# Side-chain changes in a minibinder against an Alteromonadaceae methyltransferase domain-containing protein

The surface covered by the starting binder centred on the N-terminal helix of the target, a methyltransferase domain-containing protein from Alteromonadaceae. This helix presented hydrophobic side chains bordered by lysines, and the 68-residue binder also reached a neighbouring helix and the target's C-terminal tail.

Target sequence: MLITKVKTKFKQFLRSLKLNKPAHNQFIFGQKLLSDIALDFTIKNLAFSSVLDIGSGAGVHADIFASEGKSVTRFDFGKSRAYTDKNDVIVGDFVNYEFSDKYDLVWASHVLEHTIHTHEFLTKLLAVSSKNGFVAITVPPAKSEFVGGHVTLWTPALLLYRMVLAGFDCKEAVVLNYGYNISVICPAKRNQMEMNDLAWDFNDIERLSEWLPDDIVPRMDGARYGKTYRSTETYLF

Starting binder sequence: SEDEMPEDEMEAFLAGLLAATAAGDLAEVKRLANEYVDRMPPGIARDDDDKAYIRFRLYGWIRENILQ

Predicted starting complex, target first:
């Protein structure tokens, strides 16, 4: 490869970093924007027109999607301190709410860890997704500390596992691990899993492996069905 | 400036990537990429989360443009 061509492409890449940084990062609020890499990934790499923002809070992610020309439906439980009153926010319990539309991107940033009925929540995410749509879930990484409002703890592998159990085909899922975020961005594609085919033992990973990403092995020592999840540090090599 | 990497640092980085790739040394490719991002000034990478994002993007660029 000629060094001159590589230099030209690399200068274009460096310019793209300046142009494509999230607009609402620390400069507007003095705090790092949660899920910012997943947000950037979806905007730049996925084709979608409509977004359902679940747990929209102050509307920061929704505002960014809207600034990129997306049709955004804002949904919130309506009781957290992060929630602020906004026109056009649907207030309700996501699991029990009856949606009349499907969405090209279903966005659930820092919501899943608050769910008591986690399986039903995950199945609902898939149910409200349009054909050929995507689901993007972000959760904080597991830690041993007790945090009020966090009723589940997540690792990248467990999130994939729970998504497959809920009916997702995660074969083509993108898994990002960065700062206070584990993001899974997955086509809204159904698997053929039957719950009654599971034995609830270590062999279930093999039974489900056709719907898990290929690159989660061998970081799960002793687990031949685990695949290397992608993180910002290990994504490519 | 605080908004740019020096031209000579960029050229050394790219030359190092090409040499490591020709040697089949993917660990060295990763080390060089991490070092380059870690040295980015605040005008490019404001904090560790920016560096994580840029590292993600840089690894993708390397795979598509260097490791082909």
């Amino acid at each position: 490869m000629l060094i001159t061509k590589v230099k030209t492409k690399f200068k274009q890449f460096l310019r793209s970093l300046k142009l494509n940084k999230p607009a609402h990062n620390q400069f507007i609020f003095g705090q790092k924007l949660l899920s910012d890499i997943a947000l950037d990934f979806t905007i730049k790499n996925l084709a979608f027109s409509s977004v359902l923002d679940i747990g929209s809070g102050a509307g920061v992610h929704a505002d960014i999607f809207a600034s990129e020309g997306k049709s955004v439906t804002r949904f919130d439980f309506g009781k957290s301190r992060a929630y602020t009153d906004k026109n056009d926010v649907i207030v309700g319990d996501f699991v029990n709410y009856e949606f009349s539309d499907k969405y090209d991107l279903v966005w659930a940033s820092h919501v899943l860890e608050h769910t008591i009925h986690t399986h039903e929540f995950l199945t609902k995410l898939l149910a409200v997704s349009s054909k050929n749509g995507f689901v993007a879930i972000t959760v904080p990484p597991a830690k041993s500390e007790f945090v009020g409002g966090h009723v589940t703890l997540w690792t990248p592998a467990l999130l994939l596992y729970r998504m497959v159990l809920a009916g997702f085909d995660c074969k083509e899922a993108v898994v990002l691990n960065y700062g206070y975020n584990i993001s899974v961005i997955c086509p809204a594609k159904r698997n053929q899993m039957e719950m009654n085919d599971l034995a609830w033992d270590f062999n279930d990973i093999e039974r489900l492996s056709e719907w898990l990403p290929d690159d989660i092995v061998p970081r799960m020592d002793g687990a031949r069905y685990g695949k290397t999840y992608r993180s910002t540090e290990t994504y490519l090599f | 400036s605080e908004d740019e990497m020096p031209e000579d640092e960029m050229e050394a980085f790219l030359a190092g990537l090409l040499a490591a790739t020709a040697a089949g040394d993917l660990a060295e490719v990763k080390r060089l990429a991490n070092e380059y991002v870690d040295r980015m000034p605040p005008g490019i990478a404001r904090d560790d989360d920016d560096k994580a994002y840029i590292r993600f993007r840089l690894y993708g660029w390397i795979r598509e443009n260097i490791l082909q």

All structures and outcomes were computed, with each candidate judged by a score for its predicted interface and none by experiment. Each was built on and compared with the reference, the best design up to that point.

## E11D + F56I

Binder Glu11 formed a salt bridge with target Lys7, while binder Phe56 lay against target Ile37, Phe41, Thr232 and Tyr235. Predicted binding was essentially unchanged by the pair, and the reference stood. Asp11 preserved the bridge, but Ile56 found no steady partner, suggesting that the aromatic packing contributed little in this pose.

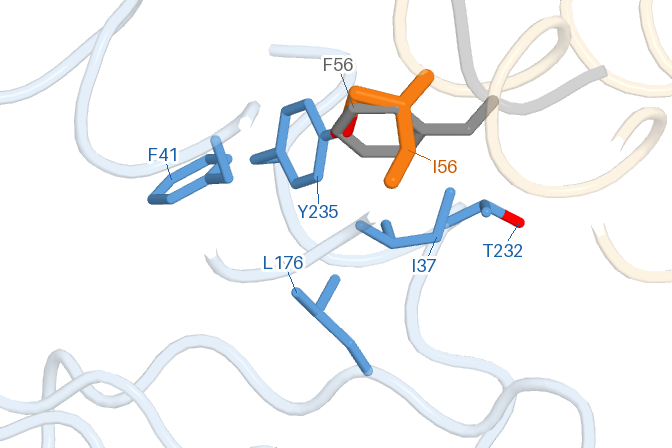
F56I near target Ile37, Phe41, Thr232 and Tyr235, with the old side chain gray, the new one orange and target residues blue. In every panel, a dashed line is a polar contact in that particular model; the text counts only contacts that most of the models share.

## V29I

Val29, in the binder's second helix, rested on the target's terminal Phe237. The calculation favored neither version, so valine stayed. Ile29 made no consistent target contact, which implied that this link to the tail was dispensable.

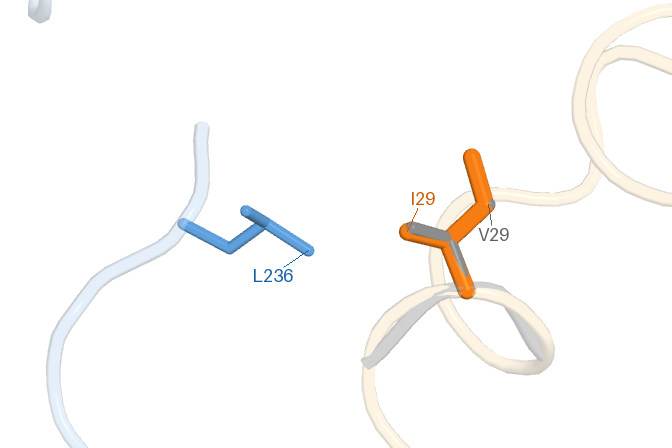
V29I near target Leu236, with the old binder superimposed on the new pose.

## M10D + L67I

Binder Met10 lay across target Lys7, Phe10 and Lys11, and binder Leu67 touched target Phe237. The candidate scored about level with the reference and was set aside. Asp10 retained only Phe10, and Ile67 grazed target Leu236. New hydrogen bonds from binder Asp47 and Asp50 to target His24 may have offset the lost packing.

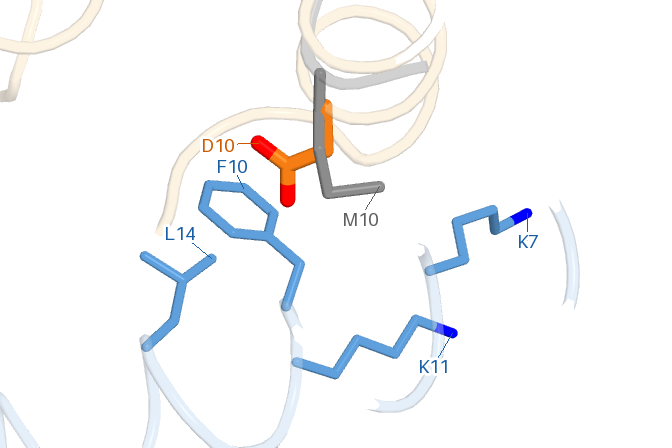
M10D among target Lys7, Phe10, Lys11 and Leu14.

## W61E

Trp61, in the binder's third helix, covered target Lys9, Phe10 and Phe13. The candidate was predicted to bind worse and was discarded. No reliable pose emerged. A small, charged glutamate probably could not replace the broad indole ring over the phenylalanines, even with a lysine nearby.

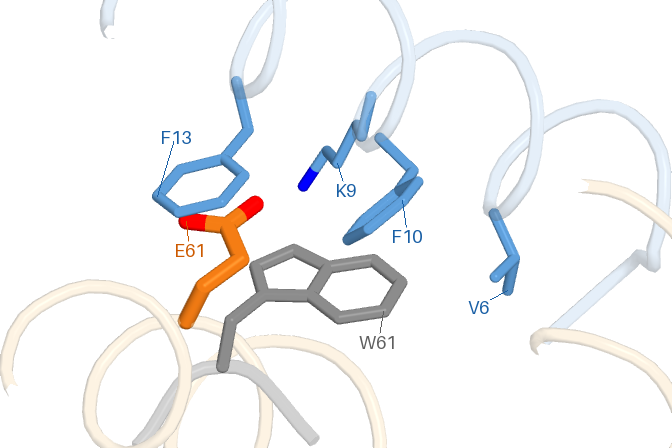
W61E beside target Val6, Lys9, Phe10 and Phe13.

## F56N

This change replaced only binder Phe56, the ring against target Ile37, Phe41, Thr232 and Tyr235. Predicted binding held steady, as did the reference. Asn56 touched target Thr234, and binder Tyr53 left target Ile37. As with isoleucine, the result suggested that this pose needed no ring here.

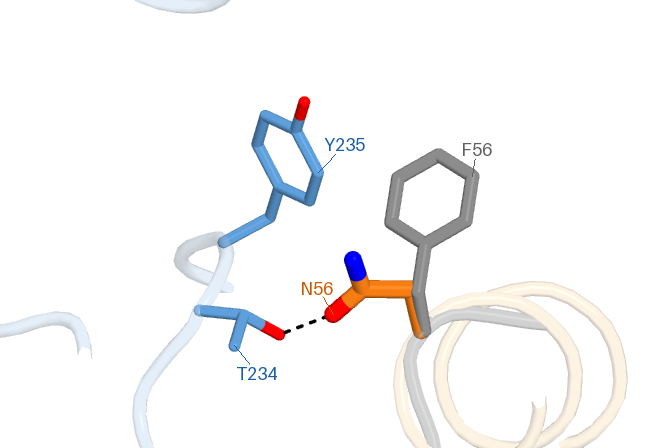
F56N near target Thr234 and Tyr235, with the old binder overlaid on the new pose.

## Y53R + I66L

In the binder's third helix, Tyr53 contacted target Ile37 and Ile66 contacted target Val6. The pair was neither superior nor inferior by the score and was not retained. Arg53 lay against target Pro22 instead, while Leu66 kept Val6, as might be expected of an exchange between similar aliphatic side chains.

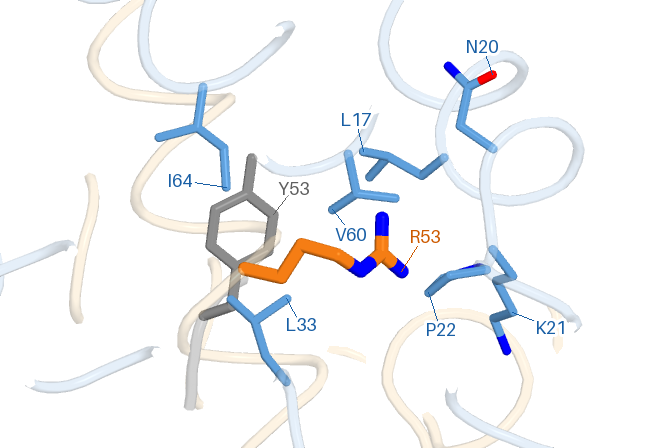
Y53R among target Leu17, Lys21, Pro22, Val60 and Ile64.

## A45S + N65E

Binder Ala45 and Asn65 only brushed target Lys21 and Lys9, respectively. Predicted binding remained much the same, and neither change was kept. Ser45 had no stable partner, while Glu65 formed a salt bridge with Lys9. Such a peripheral charge pair may gain little over contact with water.

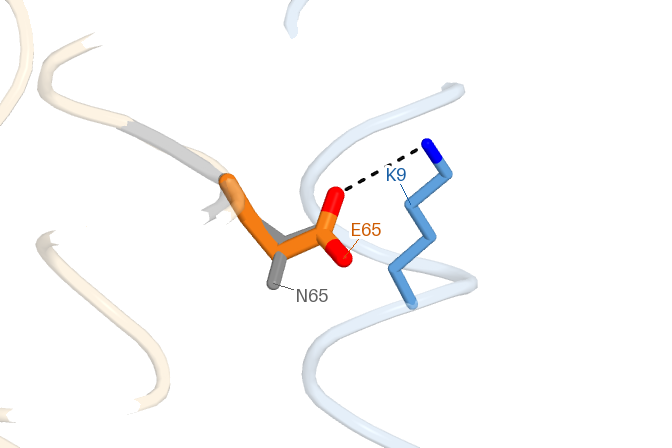
N65E beside target Lys9, with the old binder superimposed on the new pose.

## A52S

Binder Ala52 made marginal contact with target Ile37 and Thr232. The calculation showed no real preference, leaving the reference in place. Ser52 just reached target Asn177, so one slight contact apparently substituted for another.

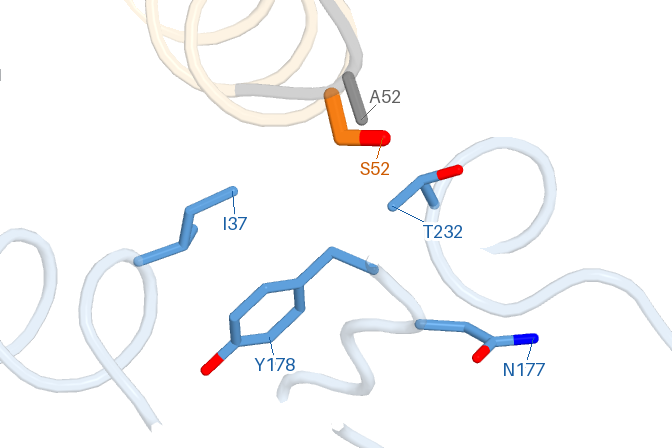
A52S near target Ile37, Asn177, Tyr178 and Thr232.

## P6D + A52R

Pro6, in a binder loop, had no steady target partner, and binder Ala52 skimmed target Ile37 and Thr232. This candidate was predicted to bind about as well as the reference and was not adopted. Asp6 likewise stayed free. Arg52 reached target Ile37 and Tyr178, but binder Tyr53 lost Ile37, so packing may merely have been redistributed.

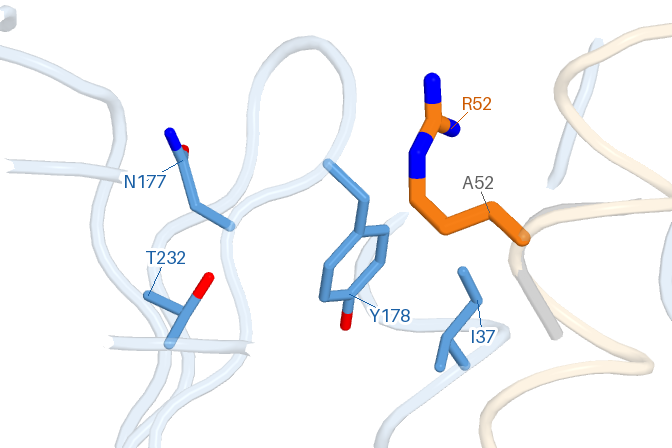
A52R near target Ile37, Asn177, Tyr178 and Thr232.

## E64H

Glu64, late in the binder's third helix, made no persistent target contact. With histidine, predicted binding was far stronger, and this candidate became the reference.

His64 settled against target Glu68 and Gly69, and the pose shifted. Binder Arg46 gained packing on target Lys21 and a hydrogen bond to the backbone of target Pro22, while binder Asp49 met target Phe27. Binder Arg57, previously paired with target Asp40, now paired with target Asp63. Removing a negative charge near Glu68 plausibly let the helix approach this acidic region, so the gain may have reflected the whole rearrangement as much as the histidine's own contacts.

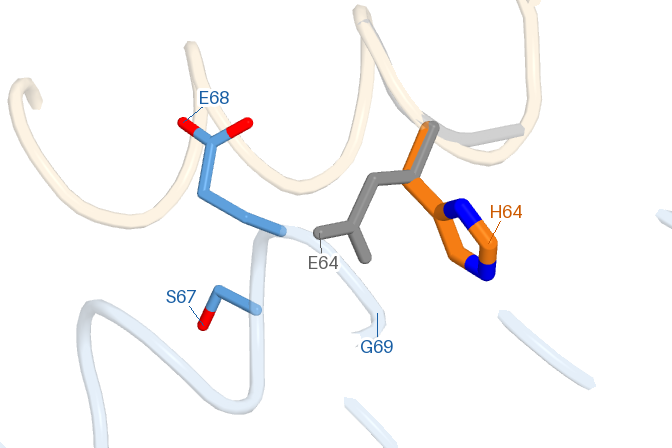
E64H beside target Ser67, Glu68 and Gly69, with the old binder overlaid on the new pose.

## L18F

Leu18, in the binder's first helix, lightly touched target Met1 and Ile3. Predicted binding was unchanged against the new reference, and leucine remained. Phe18 leaned on target Val6 and binder Met40 met target Leu17, but the contacts did not explain why this added packing brought no gain.

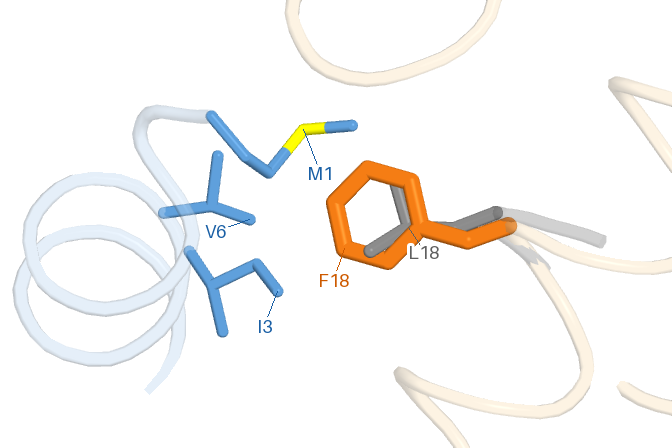
L18F near target Met1, Ile3 and Val6.

## I44V + R57Y

Binder Ile44 made a backbone hydrogen bond to target Lys21. Binder Arg57 lay against target Phe13 and Ile64, hydrogen-bonded to Ser16 and Ser67, and formed the salt bridge with Asp63. The pair was heavily disfavored by the calculation and was dropped.

The complex had no trustworthy pose. Losing arginine was the likelier cause, since tyrosine cannot reproduce its charged network whereas valine retains the backbone groups, but neither change was tested alone.

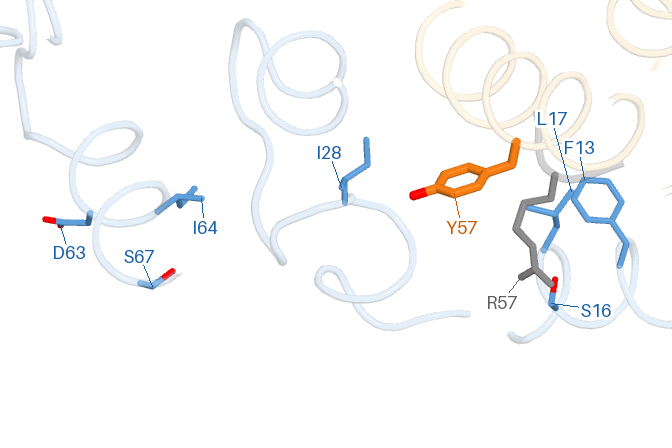
R57Y among target Phe13, Ser16, Leu17, Asp63, Ile64 and Ser67.

## L58Y

Binder Leu58 sat against target Phe10 and Phe13. The candidate was markedly inferior by the score, so leucine was kept. Tyr58 held both partners and added target Leu14, but binder Tyr36 lost target Phe10, and binder Asp3 and Arg46 lost contacts with target Lys18 and Lys21, respectively. The larger, hydroxyl-bearing ring probably crowded this hydrophobic site and displaced the surrounding interface.

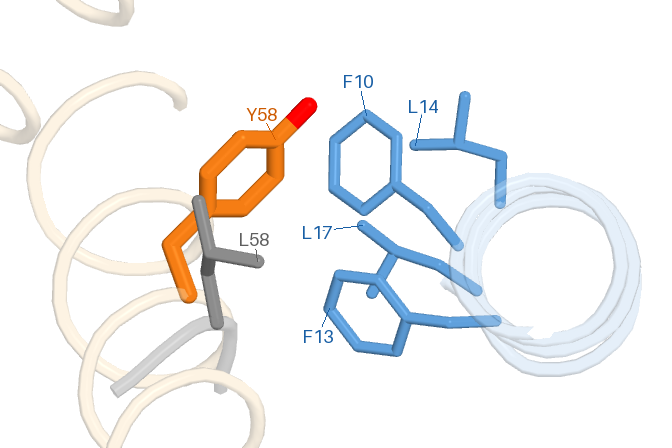
L58Y against target Phe10, Phe13, Leu14 and Leu17.

## D3E + I44L

Binder loop residues Asp3 and Ile44 made backbone hydrogen bonds to target Lys18 and Lys21, respectively. Predicted binding was improved, and the candidate, still carrying E64H, became the reference.

Glu3 kept the bond to Lys18, Leu44 packed against target Leu17 and Lys18, and binder Glu4 gained a salt bridge with Lys18. Leucine's different branching may have fitted the end of the target helix better, although the two changes could not be credited separately.

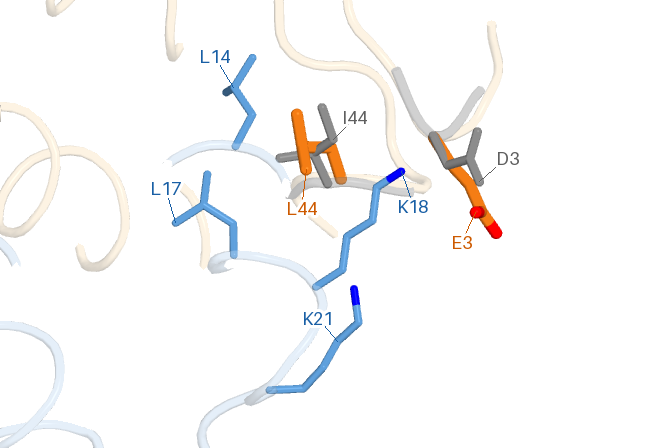
D3E + I44L near target Leu14, Leu17, Lys18 and Lys21.

## G60R

Gly60, in the binder's third helix, made only glancing contact with target Ser67 and Glu68. The candidate was predicted to bind much worse and was not carried forward. Arg60 formed salt bridges with target Asp40 and Glu68, yet binder Arg57 lost target Asp63 and binder Leu44 lost target Leu17. A long side chain where the helices approached closely probably pushed the binder out of position, outweighing the charge match.

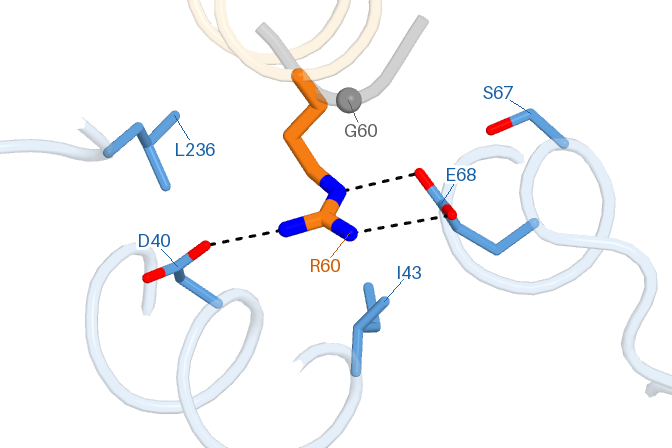
G60R among target Asp40, Ile43, Ser67, Glu68 and Leu236.

## The resulting design and the target's preferences

The best design carried D3E + I44L + E64H. It was far superior to the start by the score, and its interface was predicted with confidence.

Final binder sequence: SEEEMPEDEMEAFLAGLLAATAAGDLAEVKRLANEYVDRMPPGLARDDDDKAYIRFRLYGWIRHNILQ

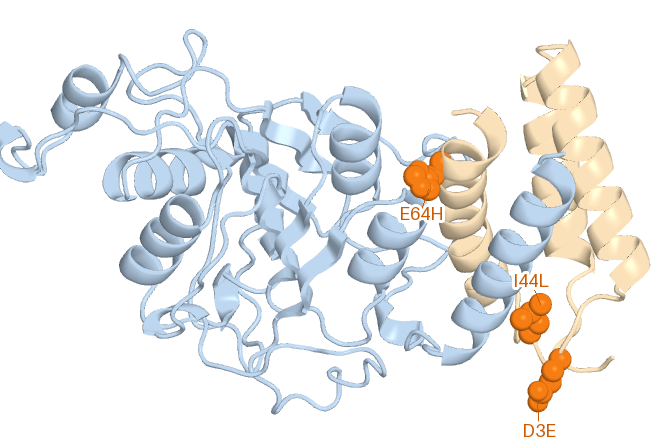
The final complex, with the target pale blue, the binder pale orange and side chains that differ from the start as orange spheres.

The predictions favored hydrophobic cover for target Phe10 and Phe13, supplied by a broad ring at binder position 61 and a compact aliphatic side chain at 58. Beside the target helix bearing Asp63, Ser67 and Glu68, they favored histidine over glutamate at binder 64, glycine over arginine at 60, and probably the charge and hydrogen bonds of arginine at 57. Around target Leu17 and Lys18, binder Leu44 and Glu3 were favored as a pair.

Binder positions 29, 52 and 56 were tolerant in the starting pose, as was 18 after the shift. The calculations argued against acid in place of binder Trp61 and against extra bulk at 58 or 60, where new contacts came at the expense of established ones.